# A minibinder on the strands and loops of ribosomal protein bL21

The binder covered a surface of β-strands and adjoining loops on bacterial bL21, a protein of the large ribosomal subunit. Leucine, valine, methionine and isoleucine side chains lay there among charged and polar groups. The 86-residue minibinder met this surface with its second and third helices and the long loop between them.

Target sequence: MEAVVRTGGKQYLIKEGDRILIEKTGSDVGTEIRFDDILMISDNKKILSDPSELKSFKVSAKVLSNDKGKKLKVFKFRRRQNSKTLNGHRQSYQTVEITSISKGKKK

Starting binder: SLLEEIRRLLRELERARRRRERRRAERLIMELPRAMRRYLGGPFVGDLPGYDPEASLEERVFRLADSAIADARRVLREAEEAERHQ

The structures and binding effects described here were all computed, and however reasonable they look, none was measured. Each candidate carried one mutation and was compared with the reference, the best design up to that point.

## The strands bearing E2 and Q11

R34E, in binder helix 2, was computed to be highly unfavorable. The arginine had formed a salt bridge with target E2 and a hydrogen bond with target S42. With glutamate there, no reliable bound arrangement emerged. The reversal probably replaced attraction to E2 with repulsion.

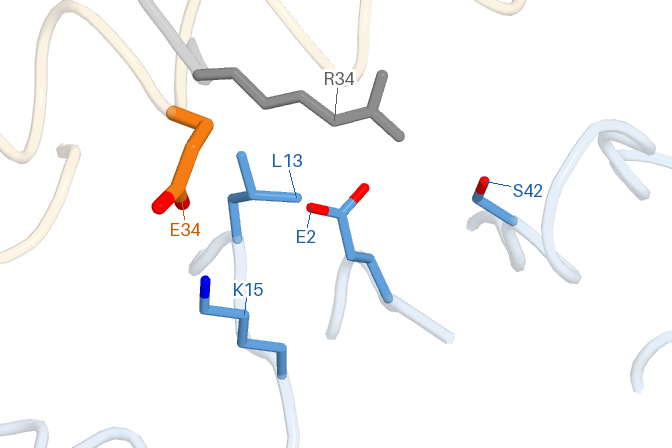
R34E beside target E2, L13, K15 and S42, with the old side chain gray, the new one orange and target residues blue. Each close-up shows one of several predicted models, with close polar atoms joined by dashes; a bond that most other predictions lack is treated as absent in the text.

With A68W in helix 3, the binder was predicted to bind far better. Alanine had made no lasting contact, whereas tryptophan lay against target Q11 and Y12. Hydrogen bonds also appeared from the backbones of binder L48 and L64 to target R6 and Q11, respectively, and binder R27 reached target I47. The broad indole ring likely covered unused surface and steadied its surroundings. This candidate became the reference.

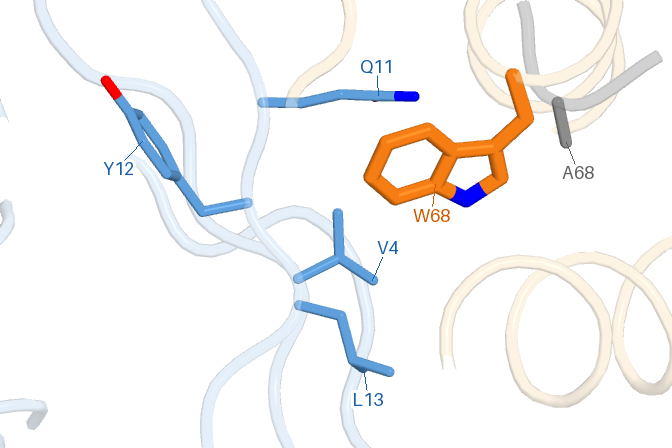
A68W with target V4, Q11, Y12 and L13.

## The edge around S49

L57K, also in helix 3, reduced predicted binding. Like leucine, the lysine rested against target S49 and D50, but it formed no salt bridge with the aspartate. A compact hydrophobic group may have suited this spot better than a flexible, charged one.

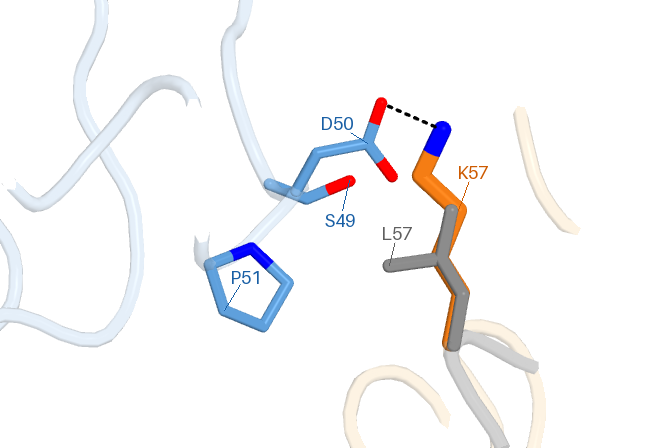
L57K near target S49, D50 and P51.

The R22Y candidate was expected to be a much weaker binder. Both side chains at this helix 2 position only grazed target S49, so the local contacts did not explain the result. Farther off, binder E26 lost contact with target M40 and binder M30 with target E2 and L13, while binder R37 and P43 gained contacts. The helix may have settled differently.

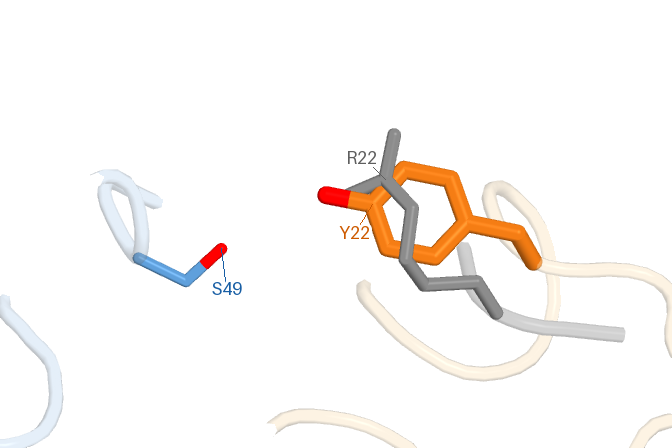
R22Y and target S49.

Shortening a helix 2 side chain by E26D was strongly unfavorable in the calculation. Aspartate kept the glutamate's contacts with target M40 and I47 and its hydrogen bond to S49. However, the R27 contact and the L48 and L64 backbone hydrogen bonds that had arrived with W68 disappeared. Holding the same partners with a shorter reach perhaps pulled the binder out of register.

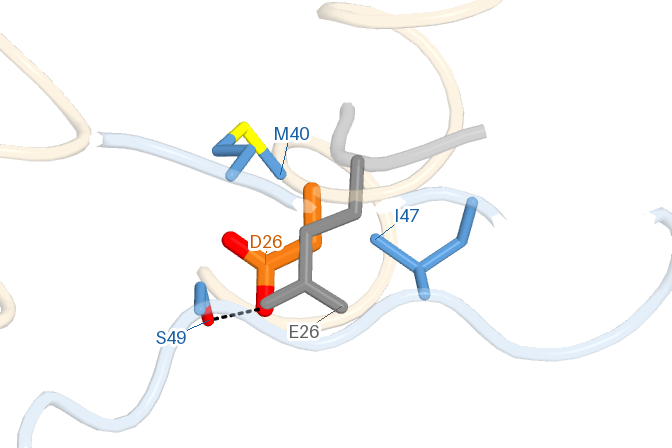
E26D among target M40, I47 and S49.

## E2 and the turn at G9 and K10

R34Y left the binder far inferior by the score. Tyrosine hydrogen-bonded to target E2 and touched L13, but could not reproduce the arginine's salt bridge. The backbone hydrogen bonds to target R6 and Q11 from binder L48 and L64 were also lost. Together with R34E, this suggested that E2 called for a positive partner and that a neutral hydrogen bond was a poor substitute.

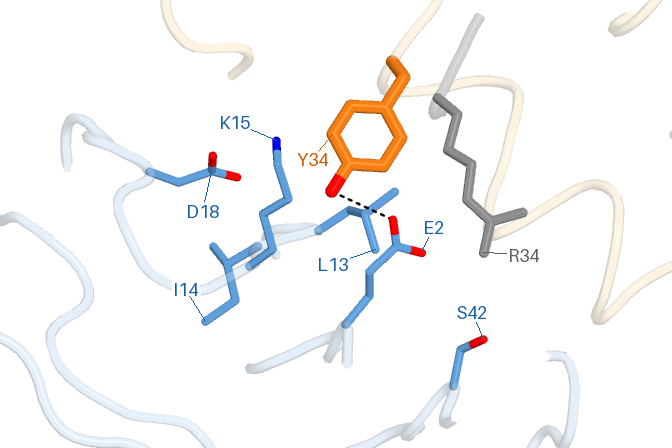
R34Y with target E2, L13, I14, K15, D18 and S42.

D47E, in the binder loop, was predicted to bind worse. The salt bridge to target K10 survived, and the longer glutamate added some packing against that lysine. These contacts offered no clear reason for the decline, though a more flexible side chain can cost more to hold in place.

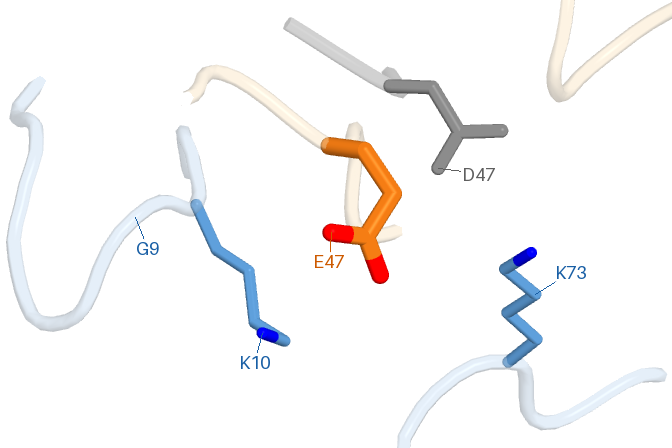
D47E near target G9, K10 and K73.

At the next loop position, L48F sharply reduced predicted binding. Leucine had nestled against target R6, K10 and Q11. Phenylalanine kept the backbone hydrogen bond with target G9 and reached L39, but gave up the Q11 contact and the hydrogen bond to R6. Binder L64 lost its bond to Q11 as well. The rigid ring seemed to fit this turn poorly, even though it found new surface to touch.

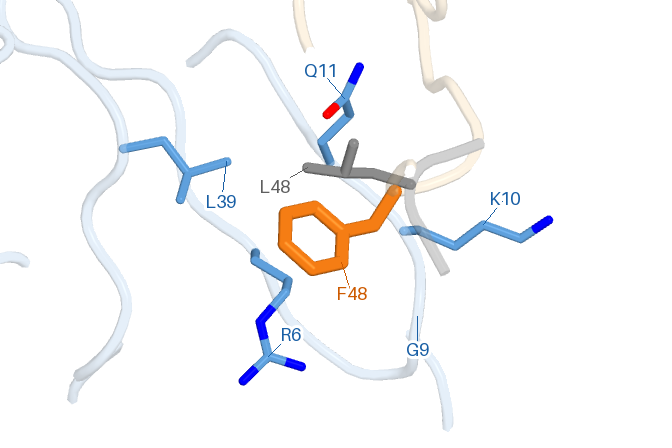
L48F among target R6, G9, K10, Q11 and L39.

## The patch around M40 and its rim at P51

I29M, in helix 2, was computed to be very unfavorable. Methionine touched target M40 just as isoleucine had, and the only contact lost was the hydrogen bond from the binder L64 backbone to target Q11. Since both residues are hydrophobic, the difference may have lain in the firmer, branched shape of isoleucine.

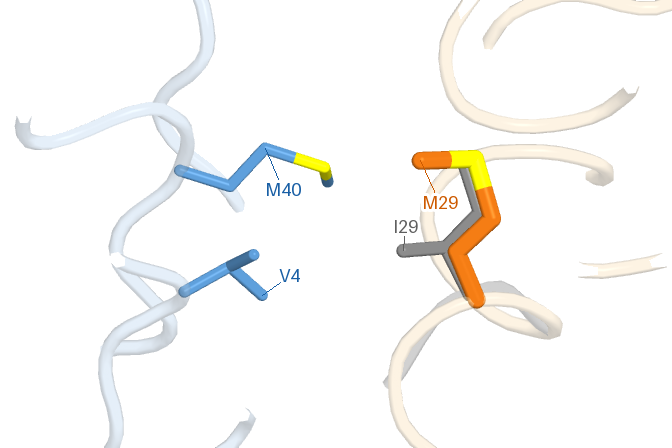
I29M beside target V4 and M40.

Lysine at the same position, I29K, was also expected to make a much weaker binder. It still reached target M40, while binder R27 lost contact with target I47. A charge beside a hydrophobic patch can be costly, but the neutral methionine had fared badly too, so the loss of branching was the explanation that fitted both.

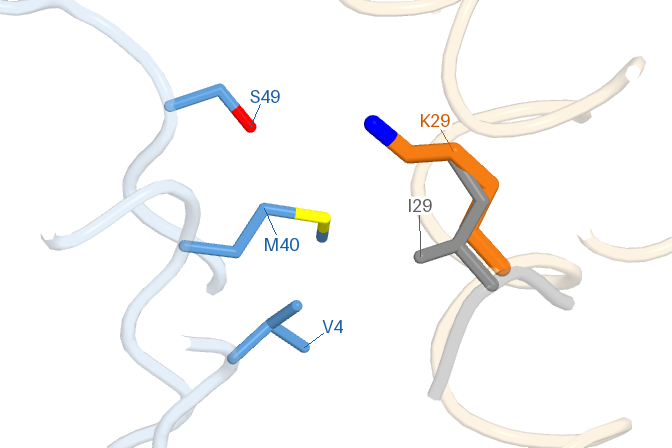
I29K with target V4, M40 and S49.

The helix 3 mutation R60F was far inferior by the score. Arginine had lain against target P51, and with phenylalanine the complex could not be modelled with confidence. Aromatic rings often stack well on proline, so the arginine probably supplied something beyond packing, such as its charge or its hydrogen-bond donors.

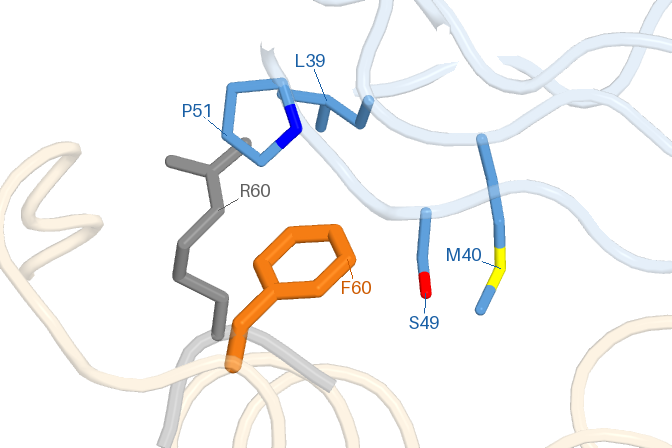
R60F near target L39, M40, S49 and P51.

Predicted binding fell steeply with M30G. From helix 2, methionine had spread across target E2, V4, L13, M40 and S42, whereas glycine only skimmed M40 and I47. Neighboring binder residues E26 and R27 lost contacts too, and new ones made by R37, P43 and F44 did not compensate. The mutation likely left a hollow in the interface, and glycine may also have loosened the helix.

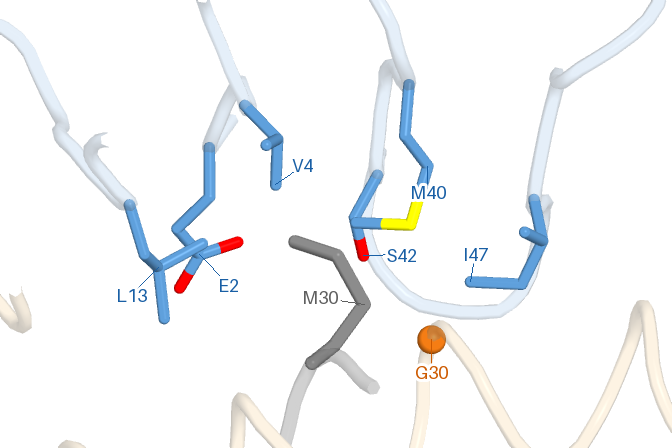
M30G with target E2, V4, L13, M40, S42 and I47.

The L57S candidate was predicted to bind worse. Serine hydrogen-bonded to target D50 but lost the leucine's contact with S49, while binder R22 gained a hydrogen bond to S49 and a salt bridge with D50. Despite these polar additions, the outcome matched that of L57K, which again pointed to the value of leucine's nonpolar bulk.

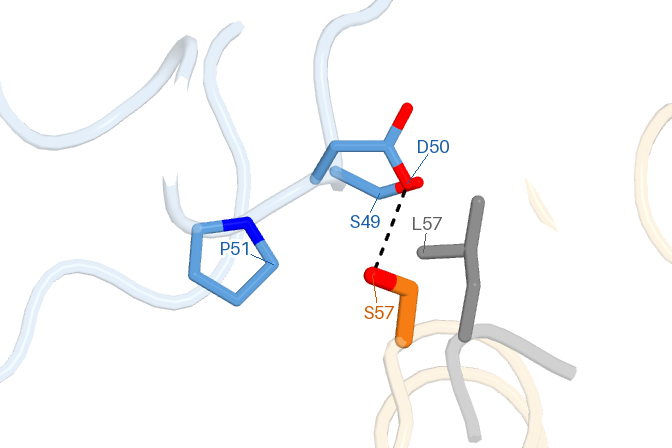
L57S beside target S49, D50 and P51.

## The strand surface at I20, L39 and L13

P43K, in the binder loop, was computed to be markedly unfavorable. Proline had only brushed target R19 and I20, and lysine found no stable partner. Farther along, binder L48 lost its hydrogen bonds to target R6 and G9, and L64 its bond to Q11. Proline restricts the backbone, so its main role may have been to shape the loop for those interactions.

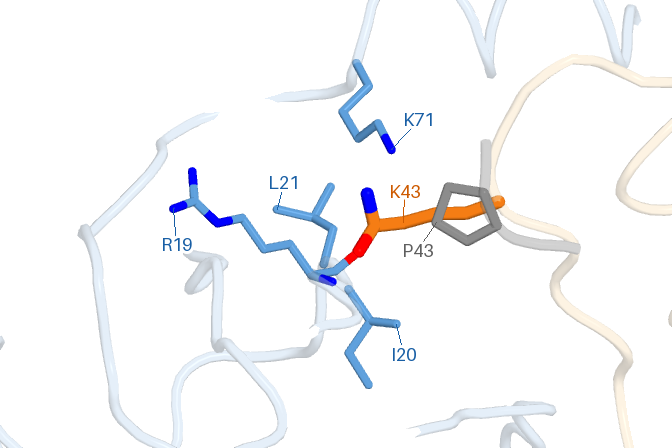
P43K near target R19, I20, L21 and K71.

L64I, in helix 3, improved predicted binding. Isoleucine preserved both the contact with target L39 and the backbone hydrogen bond to Q11. Nearby, binder S67 came against Q11, while binder M30 exchanged target E2 and L13 for I41. The altered branching may have seated the helix better, although the unchanged local contacts left the cause uncertain. The mutation joined W68 in the new reference.

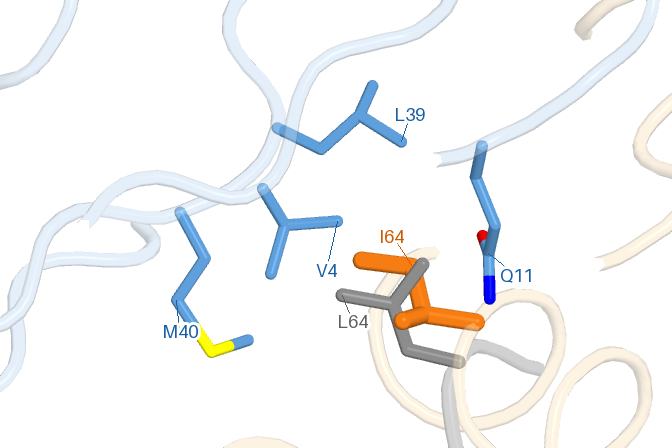
L64I with target V4, Q11, L39 and M40.

With R60E, the binder was expected to be far weaker. In the current reference, the arginine touched target P51 and hydrogen-bonded to the backbone at L39 and S49. The glutamate candidate yielded no dependable model of the complex. Neither glutamate nor phenylalanine can donate side-chain hydrogen bonds to backbone carbonyls, which could account for both results. A negative charge near target D50 may have added to the cost here.

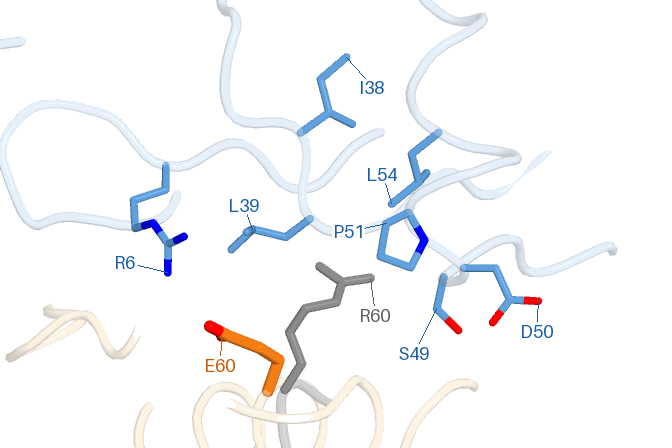
R60E among target R6, I38, L39, S49, D50, P51 and L54.

P33L, in helix 2, was superior by the score. Leucine contacted target L13, as proline had. Binder M30 shifted from target V4 and I41 to L13 and I47, binder E26 left I47, and binder R34 regained its hydrogen bond to S42. Leucine probably offered L13 a fuller hydrophobic partner, and it restored a backbone NH that proline cannot give to a helix. The mutation was kept.

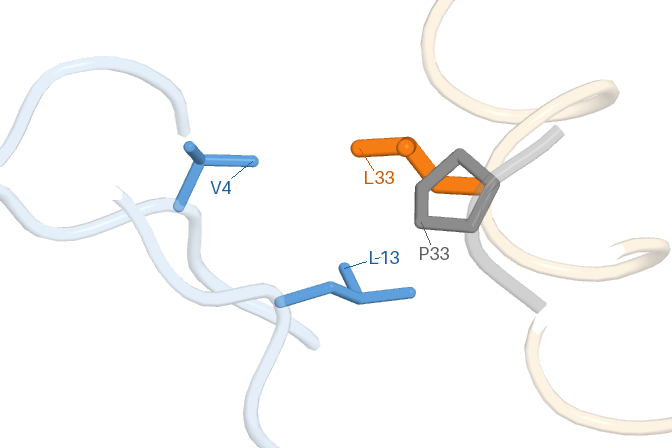
P33L beside target V4 and L13.

## The assembled interface

The best design combined A68W, L64I and P33L. It was predicted to bind far better than the starting binder, and its interface was modelled with confidence.

Final binder: SLLEEIRRLLRELERARRRRERRRAERLIMELLRAMRRYLGGPFVGDLPGYDPEASLEERVFRIADSWIADARRVLREAEEAERHQ

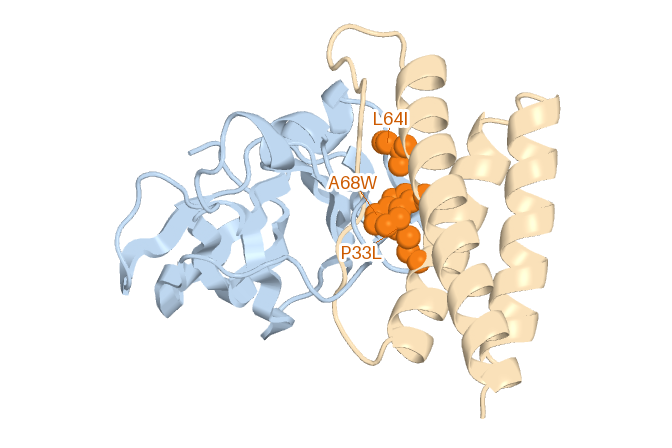
The whole final complex, with the target pale blue, the binder pale orange and the side chains that differ from the start as orange spheres.

The predictions favored hydrophobic cover for target L13, L39 and M40, supplied by binder L33, I64, I29 and M30. Shape counted as well as hydrophobicity, with isoleucine preferred at 29 and 64, and leucine at 48 and 57. A large aromatic residue was favored at 68, where tryptophan both touched and hydrogen-bonded to target Q11 in the final model.

Around these, the predictions favored arginine at 34 for target E2 and at 60 for the backbone near L39 and S49, with glutamate at 26 reaching S49. In the loop, they favored proline at 43 and aspartate at 47, alongside the backbone hydrogen bonds from binder G46 and L48 to target Q11 and G9.

They disfavored acidic or aromatic replacements for R34 and R60, removal of the M30 side chain, polar residues at 57, and aromatic rings at 22 or 48. Even a substitution that kept its own contacts was often predicted to weaken binding, frequently along with the loss of backbone hydrogen bonds to target R6 or Q11.